# Designing a nanobody against a 2'-5' RNA ligase

The target is a 2'-5' RNA ligase from Methanomicrobiales, or possibly one domain of it.

Target sequence: MTDGIAIDIALIPPDAVLEAAILINRTMNAKSENPVIRLGKETALPHISLAMGAVSEKDLPALGTILDDIAADALPLDIFPDEIVTVATGTGDRVSGLNIERTNRLLELHTTIMRAAEPFFLPRATAEMVAREPGGAVTPFTCDYCTGYPEKAAYERFSPHITLGYGEAGTGTDRSLFPCMIRCTTLAVCHLGNNCTCERILSRHTAPGSLRRP

Starting nanobody: QVQLQESGGGLVQAGGSLRLSCTTSGLTSRILIVSWFRQAPGEEREFVGAIARRRGFTDYADSVKGRFTISRDNAKNTFYLQMNSLKTEDTAVYYCAADGEDPRGDPRGSDYWGQGTQVTVSS

A model of the two together, with the target as the first chain:
């Protein structure tokens, strides 16, 4: 019995950005030779990854408490979409994403989360730790990317983005669906899915609001 | 459970215009995306375009961009495909389809489908 779980600690963008990403993903999937990601609002959510790794399930409450403190200090956070880019994977598949400007505030948040979360990381993410349907496949890429995230994608290599899907996104018209500034209010721990999707939110962490309570 | 019904198909001369309607019913508040697809005899189903239900964002296949426009009337739970500058190659059965909040299955497909309406463009 494994008690490990692969997670992605991510910003979940506001509803308008989710809907834009989902529309683009549906259009891309209709045209793609190998559409493997189907974005939604309840599963496989559009997101900006800030940290990724495998942890023990019993450590999730402690990590959540730390993330509550981080969120109280850092959110809301403004992020700034750049361009939509398409890159080739090692298998020759094309993946499109909305790049996010690597501001000092976003880098500081990423770094703070990584330093807090990394002590919880298990040495490897295995397929059993990834969210999936029973009997479903988990790509070696997913496990390798999650395991290697601290060395290959964090800190100096941090490159924030929203993955839109497999295939080529349109250029000017798709970009115009996104605002020039996105105000993020939600940090989430997500169960990592195949192809590094945010398959399901496990916990949400927001700043205490400035709301006047009744 | 979402139901969709297309209407407005028919015969039109090349260069002409036609507007299709897609009336939705059932759990319509859970619809995220409405898409139009078409299928000509002997061909695979082809994506035409899509609209986000709540915010009205649209996107289109290259073959129809600039000629077709998708719009909505949320008060009537109805979505429209305005087709202008029609060509004989646009002849097909046109389907509207919808995706909900947790779409599953074939990424090229949709969760709910209408029955289709025939559009025939004569030269």
């Amino acid at each position: 019995m494994t008690d490990g779980i692969a997670i992605d600690i991510a910003l979940i963008p506001p509803d308008a950005v989710l809907e834009a990403a989902i529309l683009i993903n549906r259009t891309m999937n209709a045209k793609s030779e190998n559409p493997v990601i189907r974005l939604g609002k309840e599963t496989a959510l559009p997101h900006i990854s800030l940290a990724m790794g495998a942890v023990s399930e019993k450590d999730l409450p402690a990590l959540g408490t730390i993330l509550d403190d981080i969120a109280a200090d850092a959110l809301p956070l403004d992020i700034f979409p750049d361009e939509i880019v398409t890159v080739a994977t090692g298998t020759g598949d094309r993946v499109s994403g909305l790049n996010i400007e690597r501001t000092n505030r976003l880098l500081e948040l990423h770094t703070t989360i990584m330093r807090a979360a990394e002590p919880f990381f298990l040495p490897r993410a295995t397929a059993e730790m990834v969210a999936r349907e029973p009997g479903g496949a988990v790509t070696p890429f997913t496990c390798d990317y999650c395991t290697g995230y601290p060395e290959k994608a964090a800190y100096e290599r941090f490159s924030p983005h929203i993955t839109l899907g497999y295939g080529e996104a349109g250029t000017g018209t798709d970009r115009s669906l996104f605002p020039c500034m996105i105000r993020c209010t939600t940090l989430a721990v997500c169960h990592l899915g195949n192809n590094c999707t945010c398959e399901r939110i496990l916990s949400r962490h927001t700043a205490p609001g400035s709301l006047r309570r009744p | 459970q979402v139901q969709l019904q297309e209407s407005g198909g028919g015969l039109v001369q090349a260069g002409g215009s036609l507007r299709l309607s897609c009336t939705t019913s059932g759990l319509t508040s859970r619809i995220l995306i409405v898409s139009w697809f078409r299928q000509a005899p002997g061909e695979e189903r082809e994506f035409v375009g899509a609209i986000a239900r709540r915010r009205g964002f649209t996107d289109y296949a290259d073959s129809v961009k600039g000629r077709f426009t998708i719009s909505r009337d949320n008060a009537k739970n109805t979505f429209y495909l305005q087709m202008n500058s029609l060509k004989t190659e646009d002849t097909a059965v046109y389907y509207c389809a919808a995706d909900g909040e947790d779409p599953r299955g074939d990424p090229r497909g949709s969760d709910y489908w209408g029955q289709g309406t025939q559009v025939t463009v004569s030269s």

The site includes a helical stretch of the target from D15 to K31, the loop from P35 to T43, and nearby E133, L177 and E199. Numbering is sequential along each chain and follows no antibody scheme.

All structures and binding outcomes here are computed estimates, and none has been measured. Each mutant is built on and compared with the incumbent, the best design so far. Substitutions are always in the binder.

## L32G/R54L/D59F/D99S

Does this mutant weaken or strengthen association with the target? It greatly weakens it in the prediction, leaving no reliable pose. In the starting design, CDR1's L32 rests on target K41 and CDR2's D59 on target T27. R54 in CDR2 forms salt bridges with target D15 and E19, as does D99 in CDR3 with target R26 and R38. Losing these charge pairs may be costly, but no single substitution can be blamed.

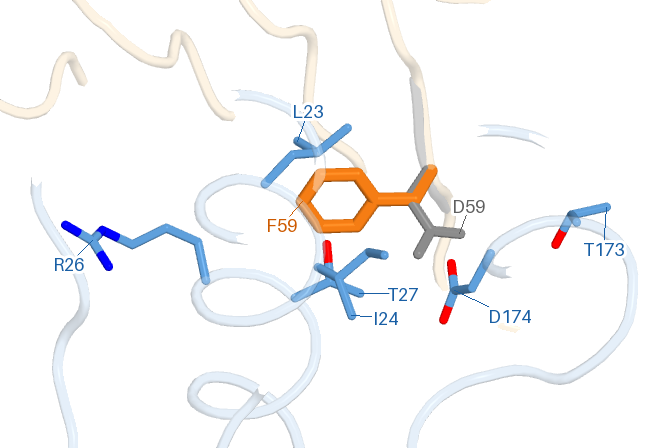
D59F overlaid on the earlier pose near target L23, T27 and D174, with the old side chain gray, the new one orange and target residues blue. Dashes in these pictures mark polar contacts in a single prediction; the discussion ignores those that don't recur across predictions.

## R54Y/T58L/P107T/G109Q

Is this set likely to harm binding? No, it is predicted to be neutral, and the incumbent stays. The pose shifts: Y54 loses arginine's salt bridges, and CDR3's T107 leaves target N29 and P35 to pack and hydrogen-bond at R38. L58 in CDR2 and Q109 in CDR3 make little contact. New interactions may offset lost ones.

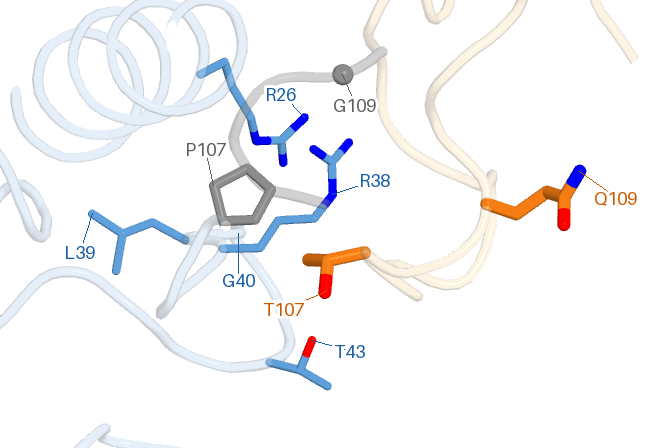
P107T and G109Q near target R26, R38 and T43, with the old binder overlaid on the new pose.

## R55L

Stronger or weaker binding for R55L? Stronger, by prediction, and it becomes the incumbent. This CDR2 arginine lies against target A16 and E19 without forming a salt bridge. Leucine keeps the A16 contact, so a compact nonpolar side chain may suit that small hydrophobic surface better.

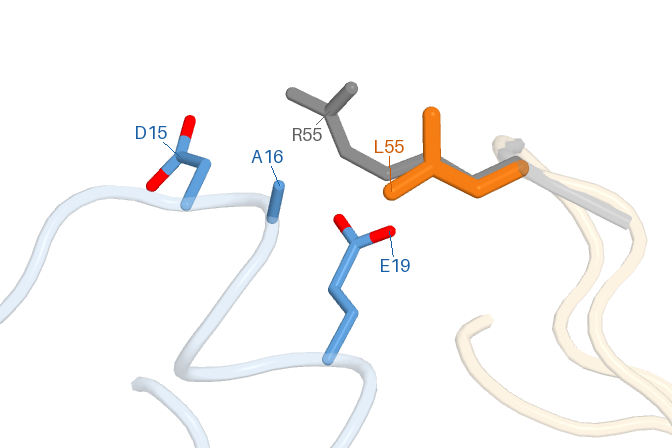
R55L beside target D15, A16 and E19.

## F57K/T58F

Would dropping F57K/T58F mean missing a better binder? No, predicted binding declines. In CDR2, F57 covers target A20 and L177, whereas lysine reaches only L177. Position 58 just grazes target L23 either way. Trading a ring for a charge on a nonpolar patch is a plausible cause, though it is not isolated.

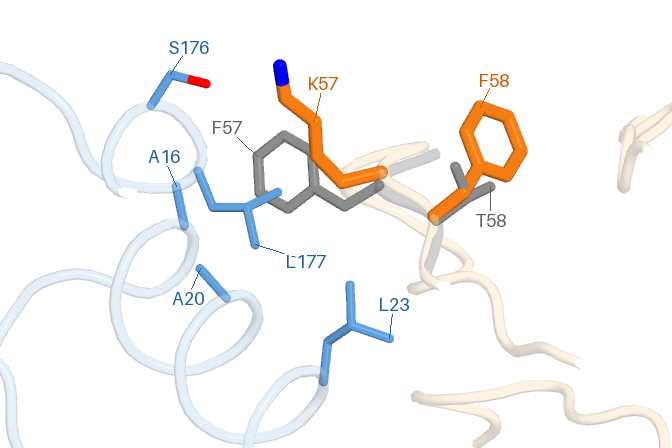
F57K and T58F near target A20, L23 and L177.

## F57Y

Does F57Y loosen or tighten the association? It is predicted to loosen it. Tyrosine keeps target L177 but loses A20, suggesting that the added hydroxyl seats the ring less well in this background.

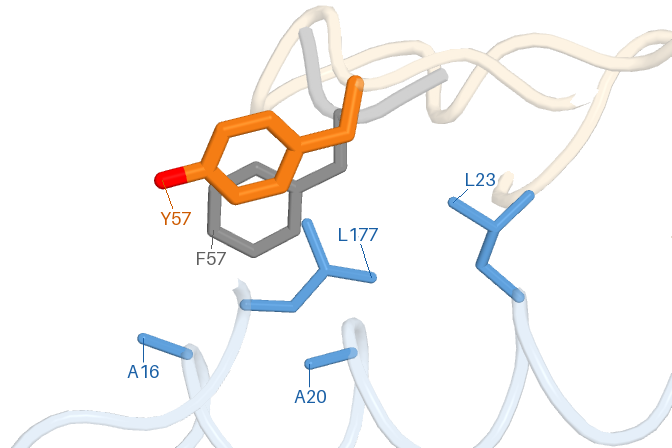
F57Y near target A20, L23 and L177.

## G109V/S110Y

Is this pair likely to be harmful? No, modelled binding is about equal, and the pair is not kept. Both CDR3 positions only brush target R26 or R38, before and after. Elsewhere the binder gains packing and loses hydrogen bonds, which may cancel out.

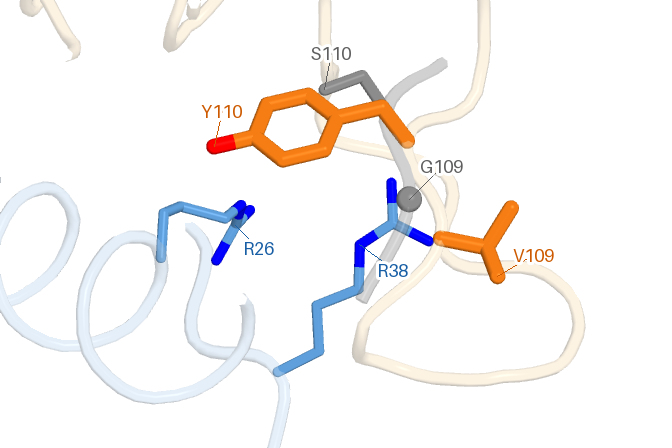
G109V and S110Y near target R26 and R38.

## R54K

Which word fits R54K, stronger or weaker? Neither: predicted binding is similar, so arginine stays. The salt bridge moves from target E19 to D15, suggesting that either positive side chain can serve this acidic patch.

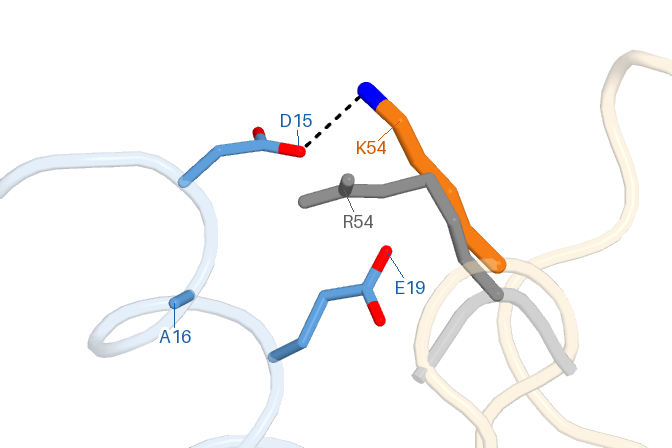
R54K beside target D15 and E19.

## D99K/G105A

Would skipping D99K/G105A forfeit a better binder? No, predicted binding falls sharply, and no dependable pose emerges. Lysine replaces the aspartate that pairs with target R26 and R38, so charge repulsion is a likely cause. Still, CDR3's G105 skims target R38, and alanine there could also interfere.

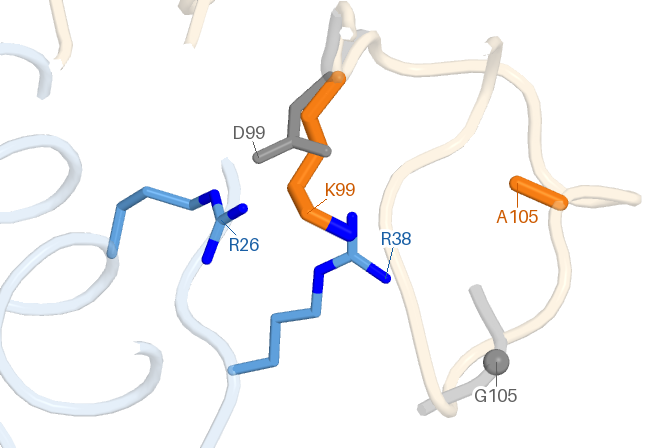
D99K and G105A overlaid on the earlier pose near target R26 and R38.

## I33F/D59S/E101S/D102T

Does this mutant weaken or strengthen binding? It weakens it greatly in the model. CDR1's F33 keeps isoleucine's packing on target I22 and L23 and adds R26, while S59 gains a hydrogen bond to target T27. In CDR3, S101 replaces a like-charge clash with a hydrogen bond to target E42, and T102 bonds to E42 instead of T43. These seemingly favorable contacts do not explain the decline.

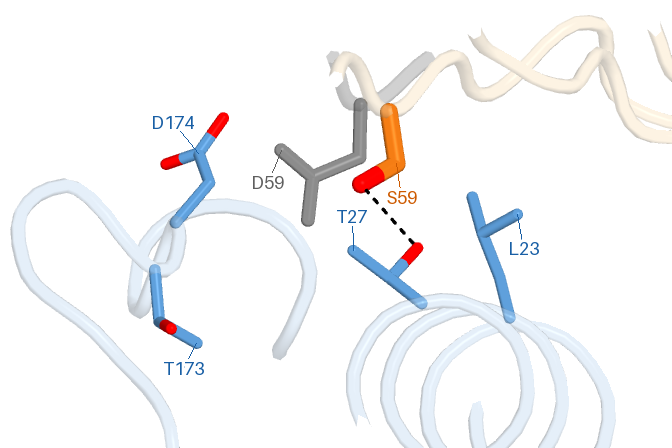
D59S near target L23, T27 and D174.

## S35D

Is S35D likely to hurt binding? Yes, it is predicted to be harmful. This CDR1 serine hardly reaches target R26, whereas aspartate forms a salt bridge with it. However, the pose shifts and framework F47 loses target T27 and A30. The new charge pair may cost more in packing than it returns.

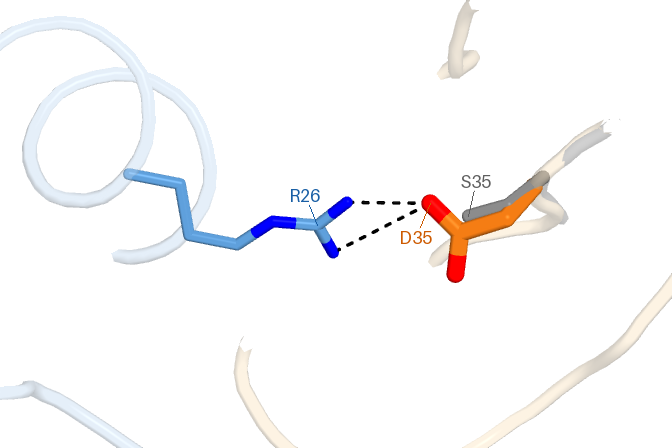
S35D beside target R26, with the old binder overlaid on the new pose.

## R54F/G109A

Stronger or weaker for this pair? Weaker, according to the prediction. F54 gives up the salt bridge to target E19 and holds it only by a backbone hydrogen bond, while position 109 stays marginal. The lost charge may contribute, although the mutant containing R54Y fares no worse without it.

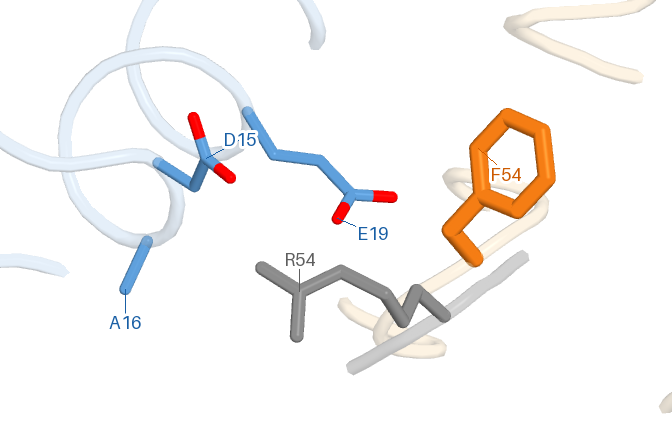
R54F near target D15, A16 and E19.

## R30N

Would passing over R30N mean missing an improvement? No, it is expected to bind about the same and is set aside. Asparagine loses this CDR1 arginine's salt bridge to target E42 and finds no lasting replacement, so that pair appears dispensable.

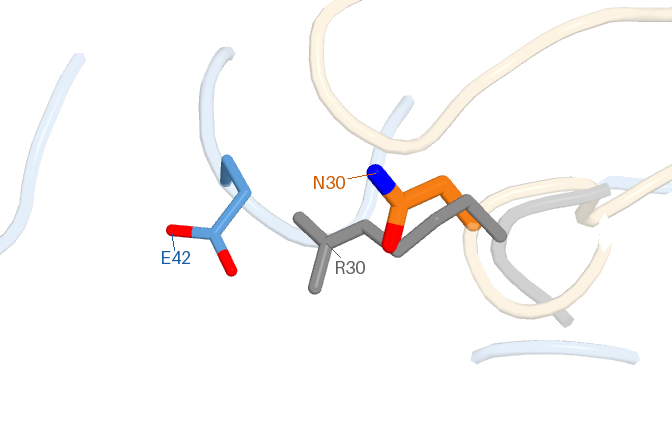
R30N near target E42.

## P103K

Does P103K weaken or strengthen the association? It does neither in the prediction, and the incumbent stands. In CDR3, proline's packing on target R38 gives way to a lysine salt bridge with target E199. Hydrogen bonds from the binder to target K41 and T43 disappear, perhaps offsetting the gain.

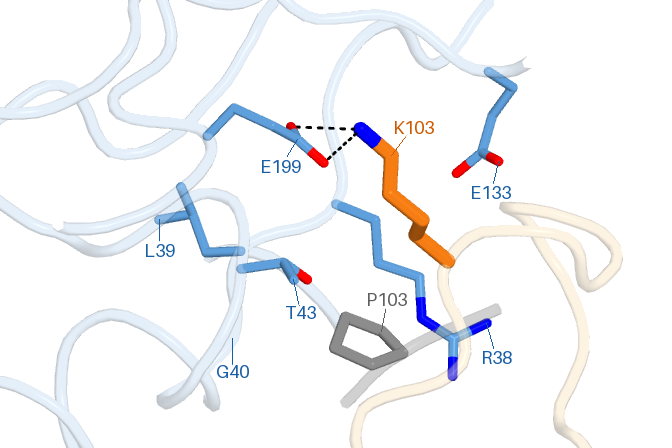
P103K among target R38, T43, E133 and E199.

## F57Y/G100L/D102T/P103R

Is this set likely to be harmful? No, it is predicted to help, and it becomes the incumbent. Y57 now covers both target A20 and L177. In CDR3, position 100 still has no stable contact, T102 loses the hydrogen bond to target T43, and R103 trades packing on target R38 for a glancing touch of T43.

The loop becomes more positive near target E42, E133 and E199, which may help, but no substitution can take sole credit. Since F57Y alone lowers predicted binding, its companions evidently matter.

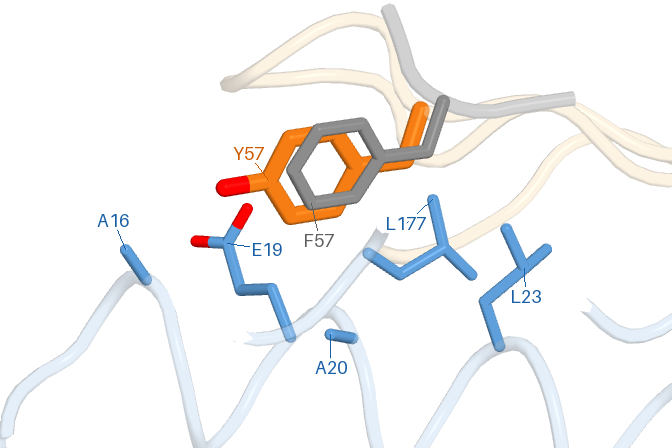
F57Y near target A16, A20 and L177.

## D106N

Is binding stronger or weaker with D106N? It is predicted to be weaker. CDR3's D106 makes a backbone hydrogen bond to target R38, which asparagine only grazes. The negative charge may help position the loop beside that arginine.

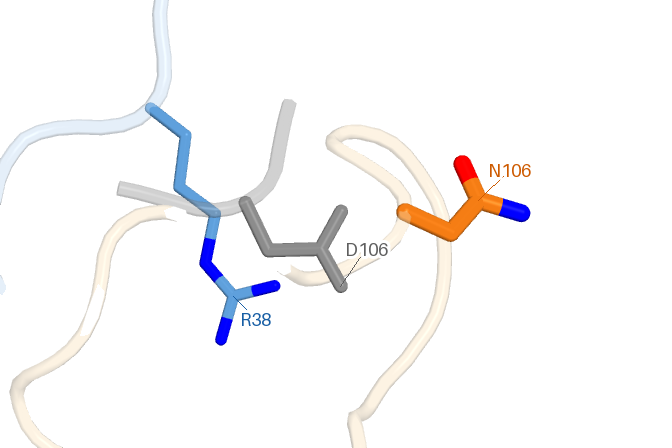
D106N beside target R38, with the old binder overlaid on the new pose.

## T58L/R104N/D106W/G109W

Would discarding this mutant lose a better binder? No, predicted binding is far poorer, with no credible pose. In the incumbent, CDR3's R104 packs on target T43 and E133 and pairs with E199, D106 bonds to target R38, and positions 58 and 109 are peripheral. Removing two charges and adding two bulky tryptophans could each disrupt the loop.

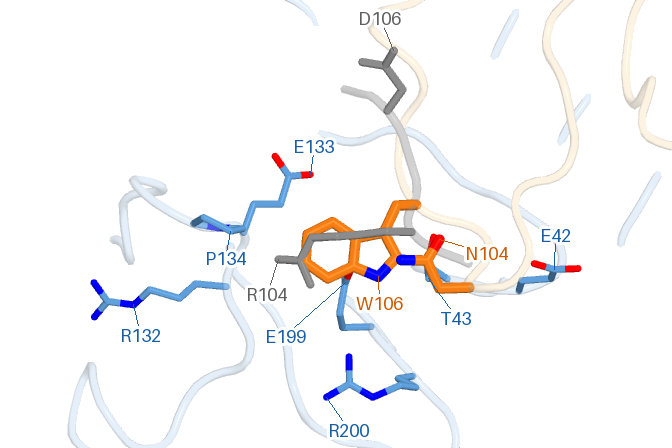
R104N and D106W overlaid on the earlier pose near target T43, E133 and E199.

## A52K/R104I

Does this pair loosen or tighten the association? It loosens it drastically in the model, and the pose is uncertain. CDR2's A52 sits just off target L23, where a long charged lysine may fit badly. Isoleucine also cannot replace R104's salt bridge to target E199. Either could be responsible.

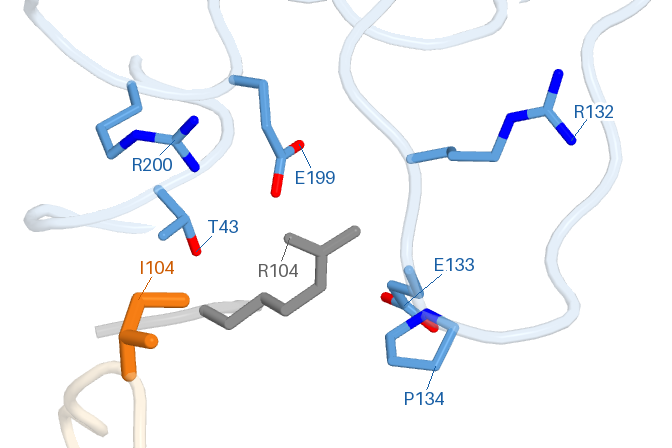
R104I overlaid on the earlier pose near target T43, E133 and E199.

## A52T/S110P

Is A52T/S110P likely to harm binding? No, it is predicted to be beneficial and becomes the incumbent. Where alanine scarcely meets target L23, threonine packs on L23 and E19 and hydrogen-bonds to E19. Its methyl and hydroxyl seem suited to this mixed surface. Position 110 has no consistent contact before or after, but proline may stiffen CDR3, so the credit cannot be divided.

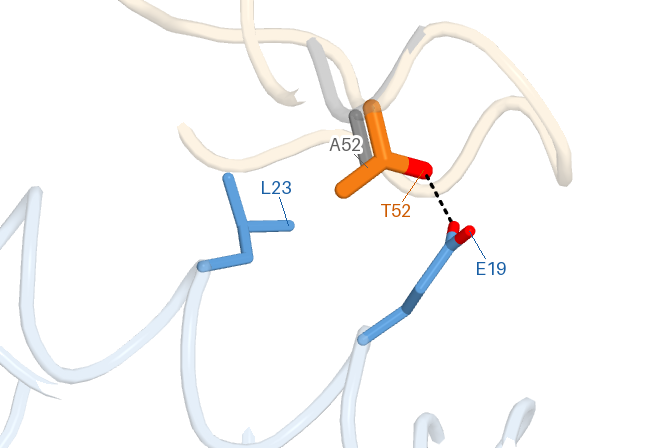
A52T beside target E19 and L23.

## What the predictions favor

The best design carries A52T/R55L/F57Y/G100L/D102T/P103R/S110P. It is predicted to bind far better than the start, with a confidently modelled interface.

Final nanobody: QVQLQESGGGLVQAGGSLRLSCTTSGLTSRILIVSWFRQAPGEEREFVGAITRRLGYTDYADSVKGRFTISRDNAKNTFYLQMNSLKTEDTAVYYCAADLETRRGDPRGPDYWGQGTQVTVSS

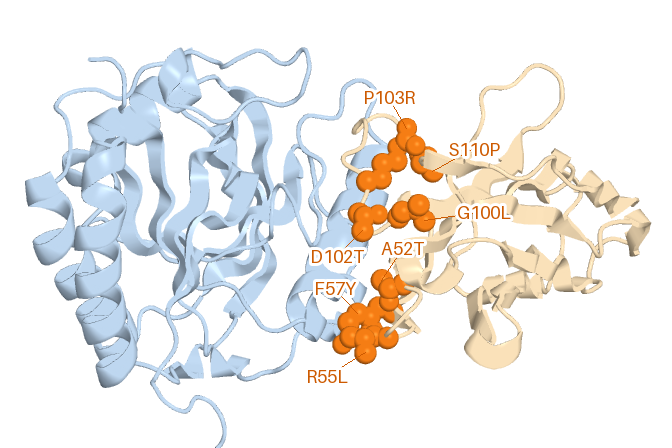
The final complex, with the target pale blue, the binder pale orange and side chains that differ from the start as orange spheres.

Along the target's helix, the predictions favor nonpolar packing: binder L32 and I33 around target I22, F47 on target T27 and A30, leucine at 55 on target A16, and an aromatic at 57 spanning target A20 and L177. Near target D15 and E19, they are consistent with a small hydrogen-bonding residue at binder position 52 and arginine or lysine at 54.

In CDR3, they favor keeping acidic D99, D106 and D111 around target R38, with D99 also reaching target R26, and basic R104 facing target E133 and E199. The cases for D99 and R104 rest on combined substitutions, and D111 is untested.

They argue against reversing or removing those CDR3 charges, placing lysine at binder positions 52 or 57, and adding a salt bridge that displaces existing packing, as S35D appears to do.